# Substitutions in a minibinder against a HicB-like antitoxin

The target is the HicB-like antitoxin of toxin-antitoxin system domain-containing protein from Bacteria candidate phyla.

Target sequence: MKKTGTAHKIYNYIAIFDPAEEGGFNVSFPAFPGCVTFGKTFEEAKGKAREVLGLWLEELFARRERIPMRKSRPIIDEVEVTVRTR

Starting binder sequence: DLLEAFQEAVFQNRDPEAFGRVILSEFIELFRERAREGKLSAEEVRQTRLQLRVMAKFYAKAFGDDEELERFEELLDELQ

Here is the predicted structure of the unmutated complex.
């Protein structure tokens, strides 16, 4: 039994899980403005994040659009500064 | 602007069935109106169509059937 013409690639993108005031998590992807969802728990939000990102990438493939790619993972950290405001 | 408004609606709406049934339809019609009026750049049309098509598929479980999803996709493609 052969499968031909089908390729599967693994894609990794940063997702932001932002706690919502009423509970749950707002999900967004910096690489894909507008690719958003919401989950009532962190586990639900993770599942929905996978689903919506998958649909987003499939749509880009169907439209033959360029998909943002990174050669290495970014480093996310906090930088503290003090500035004069007046 | 339309992209940001839709994103905020997603974050504030906790009922996927109500969102898919009513709110998504309203955004699709608003997108079509602005595109017909020439108020959206070509890039805005491309990005907004992408977002709305993905969201229609994502919320399809809140829709009645596959024909409604296909109707939304046709409405989004008419402006291409």
């Amino acid at each position: 039994m052969k499968k031909t013409g089908t390729a599967h690639k693994i894609y990794n993108y940063i997702a932001i899980f932002d706690p919502a005031e009423e509970g749950g998590f707002n999900v967004s992807f910096p690489a894909f403005p507008g690719c958003v969802t919401f989950g009532k728990t962190f586990e639900e939000a993770k599942g929905k994040a996978r689903e919506v990102l998958g649909l987003w990438l499939e749509e880009l493939f169907a439209r033959r659009e360029r998909i943002p790619m990174r050669k290495s993972r970014p480093i996310i950290d906090e930088v503290e500064v003090t500035v004069r405001t007046r | 602007d339309l992209l940001e408004a839709f994103q905020e609606a997603v974050f504030q709406n906790r009922d996927p069935e109500a969102f898919g049934r009513v709110i998504l339809s309203e955004f699709i019609e608003l997108f079509r109106e602005r595109a017909r009026e020439g108020k959206l750049s070509a890039e805005e049309v491309r990005q907004t169509r992408l977002q709305l098509r993905v969201m229609a598929k994502f919320y399809a479980k809140a829709f009645g059937d596959d024909e409604e999803l296909e109707r939304f996709e046709e409405l989004l493609d008419e402006l291409q």

Every structure and binding effect described here is computed rather than measured.

## Trial 1

Q: How does a binder carrying p.Ala35Phe and p.Phe58Leu compare in predicted affinity with the starting design, the current lead?

A: It falls short, so the lead stays. On the binder's third helix, Phe58 rests against target Thr37, Lys48, Glu51, Val52 and Leu55. The smaller leucine no longer reaches Thr37 or Lys48, which may explain the drop. Binder position 35 makes no lasting target contact with either side chain, though an indirect effect is possible.

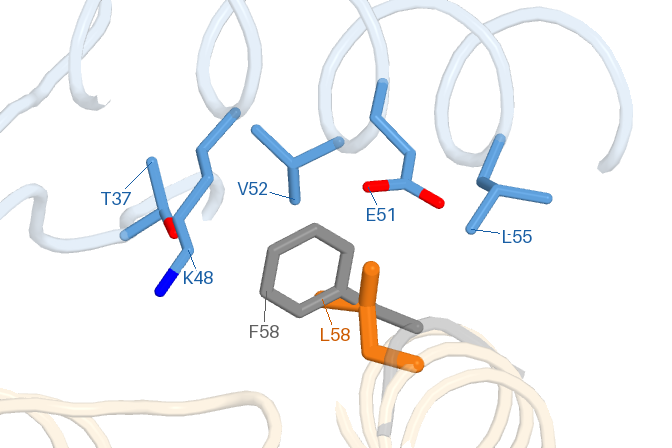
p.Phe58Leu beside target Thr37, Lys48, Glu51, Val52 and Leu55, with the old side chain gray, the new one orange and target residues blue. The close-ups each come from a single predicted structure, whose polar contacts are dashed; a bond that most other predictions lack is treated as absent in the text.

## Trial 2

Q: Does the p.Val10Lys and p.Leu50Trp variant hold onto the target as well as before?

A: No, it is predicted to hold far less well and is dropped. In the lead, Val10 of the first helix touches target Val36 and Thr37, while Leu50 of the third meets target Trp56, Glu59 and Leu60. The variant cannot be placed reliably. Either a buried charge or an oversized ring could be responsible.

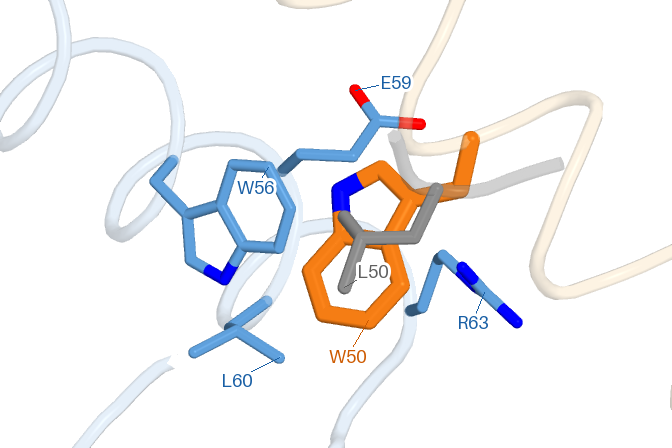
p.Leu50Trp with target Trp56, Glu59, Leu60 and Arg63.

## Trial 3

Q: Suppose p.Phe11Arg and p.Lys57Arg are present. Does the design become a poorer binder?

A: Yes, a far poorer one by prediction, so neither is kept. Binder Phe11 lies against target Asn26, Val27 and Val36, and binder Lys57 touches target Leu55 and forms a salt bridge with Glu59. No dependable complex emerges. Since position 57 stays positive, replacing the nonpolar ring with a charge seems the likelier cause.

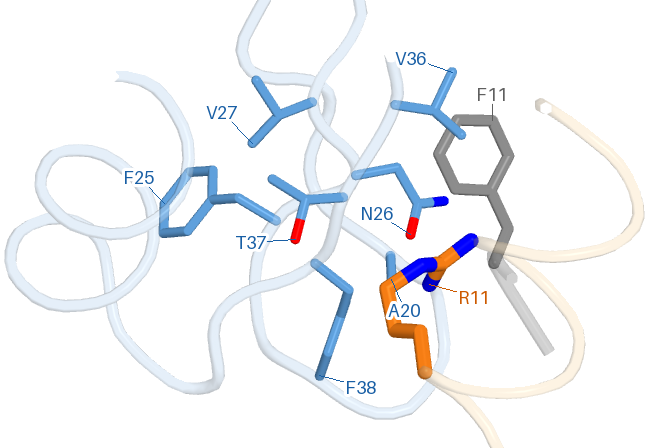
p.Phe11Arg overlaid on the earlier design's pose, near target Asn26, Val27 and Val36.

## Trial 4

Q: Do p.Leu50Tyr and p.Arg53Ser bring about stronger binding than the current lead's?

A: No, predicted binding weakens greatly, and the lead stands. The variant's position on the target is uncertain. Tyrosine may crowd the space Leu50 fills beside target Trp56, and serine cannot reproduce the salt bridge from binder Arg53 to target Glu59.

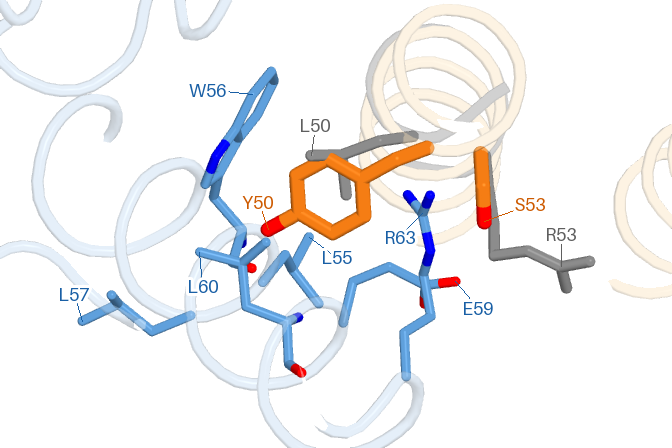
p.Leu50Tyr and p.Arg53Ser superimposed on the earlier pose, with target Trp56, Glu59, Leu60 and Arg63.

## Trial 5

Q: Does the p.Gln47Asn and p.Arg49Leu variant bind more tightly than the current lead?

A: No, modelled binding is weaker, and it is set aside. Binder Gln47 hydrogen-bonds to the backbone of target Pro33, a link the shorter asparagine misses here. Leu49 removes a positive charge near target Arg63 but only grazes that residue. Elsewhere, binder Lys61 gains a salt bridge to target Glu51, while binder Arg14 loses its own to Glu22. The lost polar links may outweigh the gains.

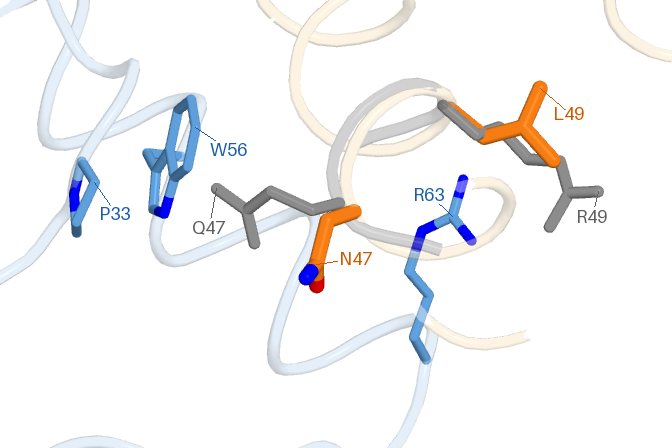
p.Gln47Asn and p.Arg49Leu with target Pro33, Trp56 and Arg63.

## Trial 6

Q: How does the affinity of the p.Arg14Leu and p.Leu50Ile variant compare with the current lead's?

A: It is predicted to fall short, leaving the lead unchanged. Arg14, in a binder loop, pairs with target Glu22, hydrogen-bonds to the Gly23 backbone and leans on Phe38. Leucine merely brushes Glu22. Binder Ile50 trades target Trp56 for Arg63, and binder Gln47 loses its backbone bond. The missing polar contacts are a plausible cause.

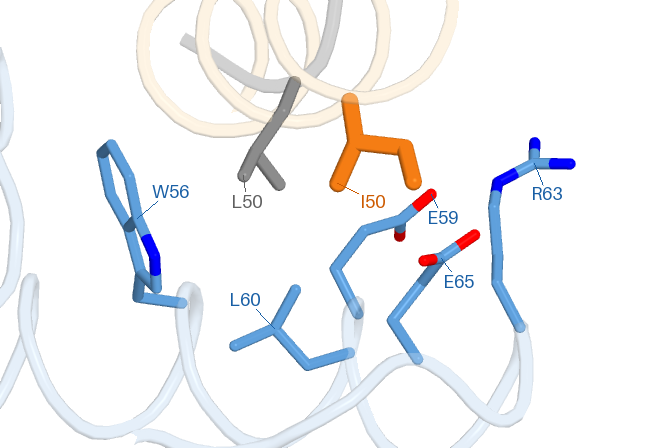
p.Leu50Ile with target Trp56, Glu59, Leu60, Arg63 and Glu65.

## Trial 7

Q: With p.Phe11Tyr and p.Val54Phe, does the binder keep its hold on the target?

A: No, its computed hold is far weaker, and the pair is discarded. In the lead, Val54 of the third helix nestles against target Leu55, Trp56 and Glu59. The variant has no trustworthy placement. Phenylalanine may be too big there, or the hydroxyl added at binder position 11 may fit poorly against the target's strands.

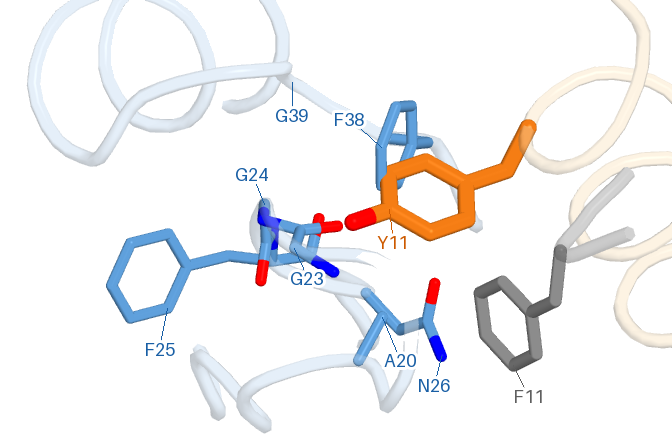
p.Phe11Tyr laid onto the earlier pose, near target Ala20, Gly23, Asn26 and Phe38.

## Trial 8

Q: Suppose the design carries p.Gln47His and p.Val54Ala. Is it a poorer binder?

A: Yes, it is predicted to be much poorer, so the lead remains. The bound arrangement is unresolved. Alanine could leave a gap beside target Leu55 and Trp56, and histidine may not reproduce glutamine's bond to the target Pro33 backbone.

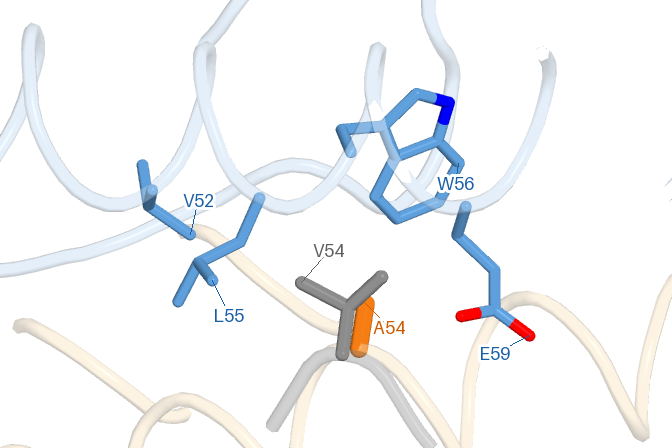
p.Val54Ala overlaid on the earlier pose, with target Val52, Leu55, Trp56 and Glu59.

## Trial 9

Q: Does stronger binding result from p.Val10Leu and p.Val54Tyr?

A: No, expected binding weakens sharply, and neither carries forward. Both enlarge a binder valine at the interface, and no reliable complex forms in the model. Variants with smaller and larger residues at position 54 have now fared badly, suggesting a snug fit, although each carries another substitution.

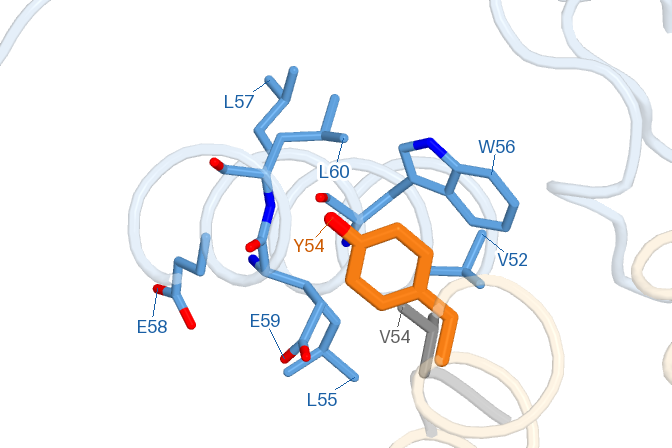
p.Val54Tyr superimposed on the earlier pose, with target Val52, Leu55, Trp56 and Glu59.

## Trial 10

Q: Is the p.Phe11His and p.Leu50Ala variant a tighter binder than the current lead?

A: No, predicted binding is far weaker, and the variant is dropped. Where it sits is unclear. Histidine offers target Val27 and Val36 a smaller, more polar ring, while alanine withdraws nonpolar surface from target Trp56 and Leu60. Either could loosen the interface.

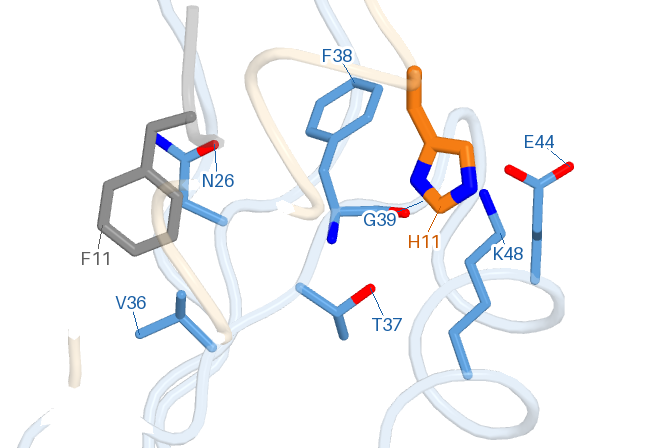
p.Phe11His laid onto the earlier pose, near target Asn26, Val36, Thr37 and Phe38.

## Trial 11

Q: How do p.Gln47Ile and p.Gln51Asn leave affinity relative to the current lead?

A: Computed affinity falls below that of the lead, which stays. Binder Ile47 has no side-chain donor for the target Pro33 backbone and hardly meets that residue. Binder Asn51 keeps glutamine's hydrogen bond to the target Gly34 backbone and its contact with Trp56. Position 47 is thus the likelier cause, though binder Phe58 also slips off target Thr37.

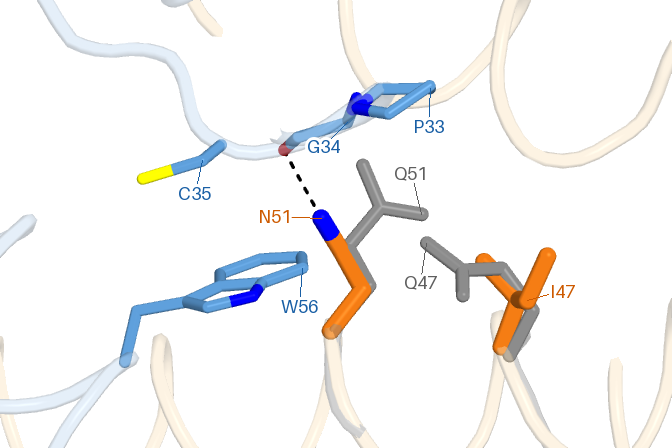
p.Gln51Asn and p.Gln47Ile with target Pro33, Gly34, Cys35 and Trp56.

## Trial 12

Q: Does the binder hold on as well with p.Leu50Gln and p.Arg53His?

A: No, it is modelled to hold far less well, so both are discarded. No convincing complex is found. Glutamine brings a polar amide to the nonpolar patch at target Trp56 and Leu60, and the shorter, mostly neutral histidine is probably a poor substitute for arginine beside target Glu59.

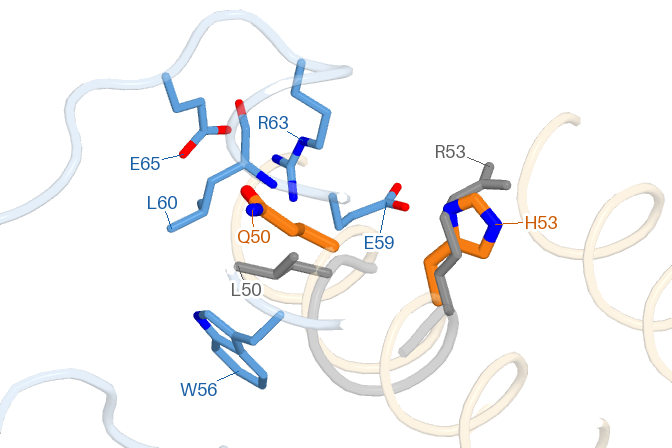
p.Leu50Gln and p.Arg53His overlaid on the earlier pose, with target Trp56, Glu59, Leu60 and Arg63.

## Trial 13

Q: Suppose p.Gln7Glu and p.Arg49Asp are present. Does the design become a poorer binder?

A: No, it is predicted to be a far better one and becomes the current lead. On the first helix, Glu7 keeps glutamine's contact with target Val36 and adds a hydrogen bond to the Gly34 backbone. Binder Asp49 turns a like-charge encounter with target Arg63 into a salt bridge, and binder Leu50 now touches Arg63 too. Binder Arg53 loses its salt bridge to target Glu59, which therefore seems dispensable. Both substitutions plausibly help, but their shares cannot be separated.

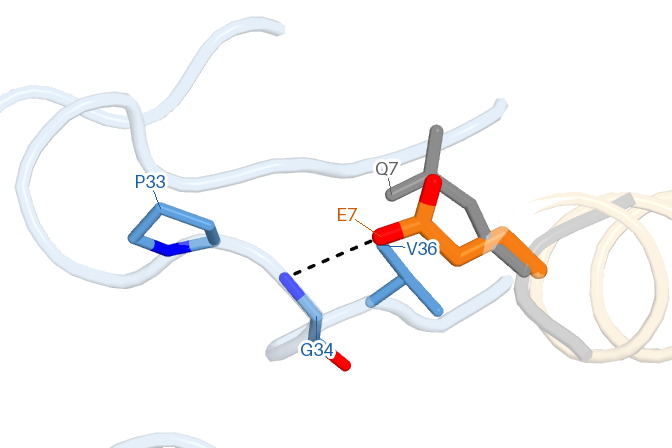
p.Gln7Glu with target Pro33, Gly34 and Val36.

## Trial 14

Q: Do p.Leu50Ile and p.Gln51Met bring about stronger binding than the current lead's?

A: Yes, stronger binding is predicted, and this variant takes over as the current lead. Binder Ile50 keeps target Trp56, Glu59 and Arg63 but releases Leu60. Binder Met51 gives up the hydrogen bond to target Gly34 while still lying against Gly34 and Trp56. Binder Leu3 also settles onto target Pro33 and Gly34. Better nonpolar packing may explain the gain. Ile50 also appears in the weaker variant of trial 6, so its partners seem to matter.

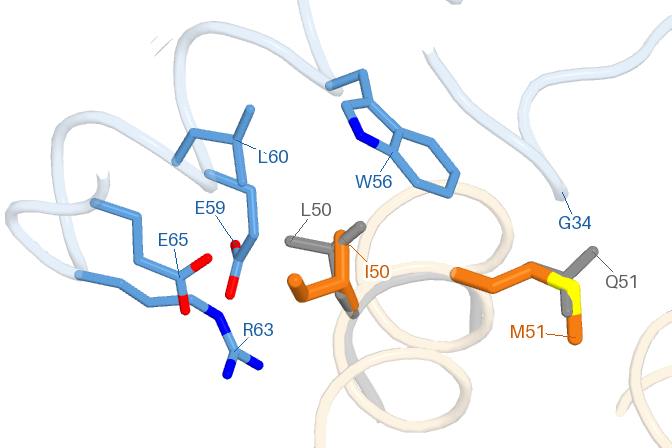
p.Leu50Ile and p.Gln51Met with target Gly34, Trp56, Glu59, Leu60 and Arg63.

## Trial 15

Q: Does the p.Phe58His and p.Phe72Leu variant bind more tightly than the current lead?

A: No, predicted binding is essentially unchanged, and the lead stays. Binder His58 keeps target Lys48, Glu51 and Val52, losing Leu55 but hydrogen-bonding to Thr37, apparently an even exchange. Binder Met55 also gains contact with target Cys35. Position 72, on the fourth helix, has no persistent target contact before or after.

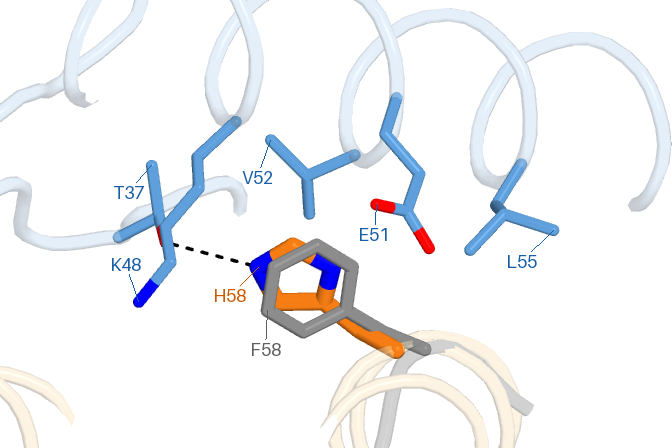
p.Phe58His with target Thr37, Lys48, Glu51, Val52 and Leu55.

## Trial 16

Q: How does the p.Arg53Leu and p.Phe58Thr variant compare with the current lead in affinity?

A: It is predicted to fall far short and is dropped. Binder Leu53 still touches target Glu59 and removes a like charge near Arg63. Binder Thr58, however, loses target Lys48 and Glu51 and only skims Val52 and Leu55. Losing the ring probably matters most, though binder Leu3 and Val54 also shed contacts.

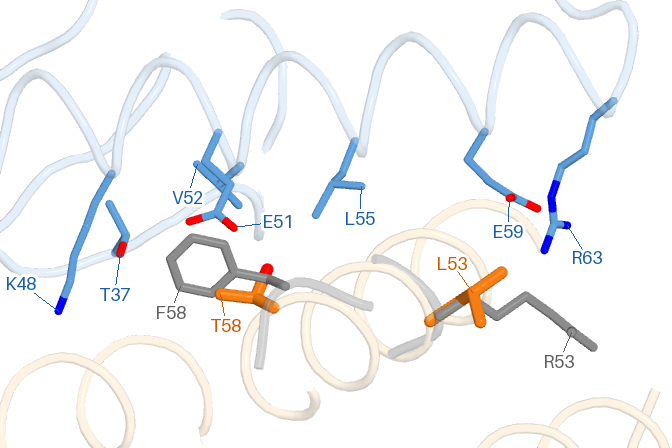
p.Phe58Thr and p.Arg53Leu with target Lys48, Glu51, Val52, Leu55, Glu59 and Arg63.

## Trial 17

Q: Does the p.Phe58His and p.Lys61Arg variant hold onto the target as well as the current lead?

A: Yes, about as well by prediction, without replacing it. Binder His58 hydrogen-bonds to target Thr37 and Glu51. Binder Arg61 leaves lysine's contact with target Leu55 for a salt bridge with Glu51, and binder Arg14 regains its bridge to target Glu22. These added polar contacts bring no evident gain, perhaps because both substituted positions lose Leu55.

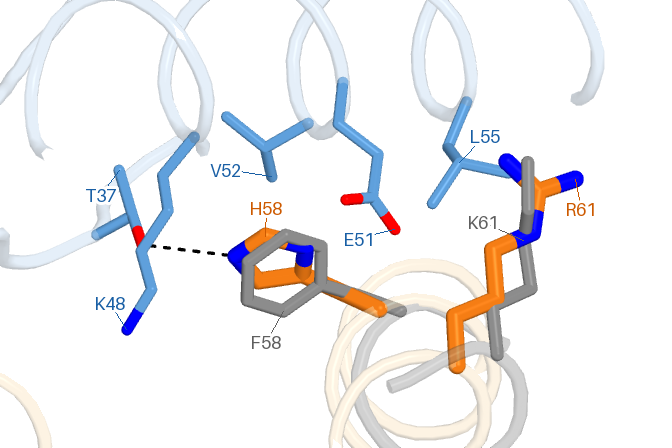
p.Phe58His and p.Lys61Arg with target Thr37, Lys48, Glu51, Val52 and Leu55.

## Trial 18

Q: Suppose the current lead acquires p.Gln47Asn and p.Phe58His. Is it a poorer binder?

A: No, it is predicted to be about as good, and neither is adopted. Unlike in trial 5, binder Asn47 keeps the bond to the target Pro33 backbone, and it also touches Trp56. Binder His58 again bonds to target Thr37 and Glu51, while binder Leu3, Val54 and Met55 lose some packing. The backbone bond may matter more than which amide supplies it.

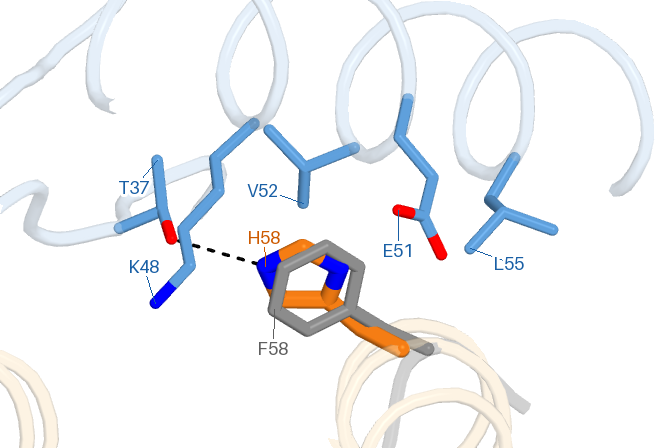
p.Phe58His with target Thr37, Lys48, Glu51, Val52 and Leu55.

## Trial 19

Q: Do p.Glu7Phe and p.Ile50Thr strengthen binding over the current lead?

A: No, computed binding weakens greatly, so the lead stands. Binder Phe7 still covers target Gly34 and Val36 but cannot make glutamate's backbone hydrogen bond. Binder Thr50 hydrogen-bonds to target Arg63 yet offers Trp56 less nonpolar surface. Binder Leu3, Phe11 and Arg46 lose contacts too, suggesting a broadly looser fit.

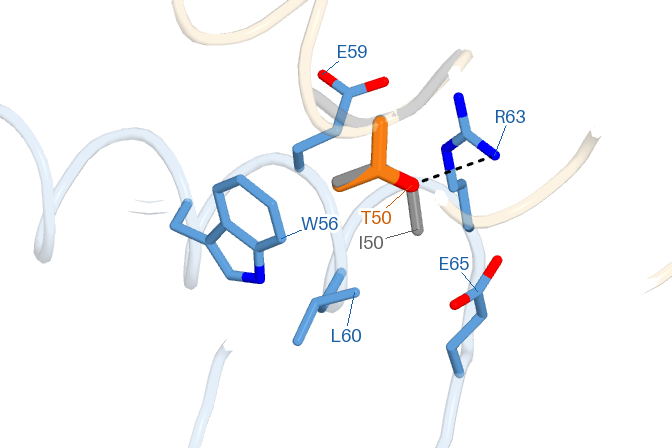
p.Ile50Thr with target Trp56, Glu59, Leu60, Arg63 and Glu65.

## The final design and what the target favors

The best design is that of trial 14, carrying p.Gln7Glu, p.Arg49Asp, p.Leu50Ile and p.Gln51Met. It is predicted to bind far better than the start, with a confidently modelled interface.

Final sequence: DLLEAFEEAVFQNRDPEAFGRVILSEFIELFRERAREGKLSAEEVRQTDIMLRVMAKFYAKAFGDDEELERFEELLDELQ

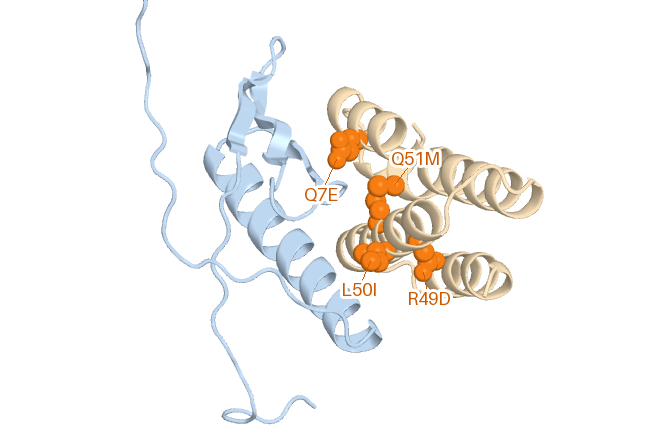
The whole final complex, with the target pale blue, the binder pale orange and side chains that differ from the start as orange spheres.

Because substitutions come in pairs, preferences at single positions remain inferences. The predictions favor a closely fitted nonpolar core: binder Val10 and Phe11 against the target strands around Val36, and binder Ile50 (or leucine), Met51 and Val54 around target Trp56. Binder position 58 seems to need a ring, phenylalanine or histidine, beside target Lys48, Glu51 and Val52.

Around that core, they favor binder Glu7 bonding to the target Gly34 backbone, an amide at binder position 47 that reaches the target Pro33 backbone, and binder Asp49 opposite target Arg63. Binder Arg46 and Lys57 supply salt bridges to target Glu65 and Glu59.

They disfavor aromatic bulk or very small side chains at binder positions 50 and 54, polar residues at 11 and 50, and smaller, ringless residues at 58. Replacing binder Val10, Arg14 or Arg53 also accompanies weaker predicted binding in every variant tried.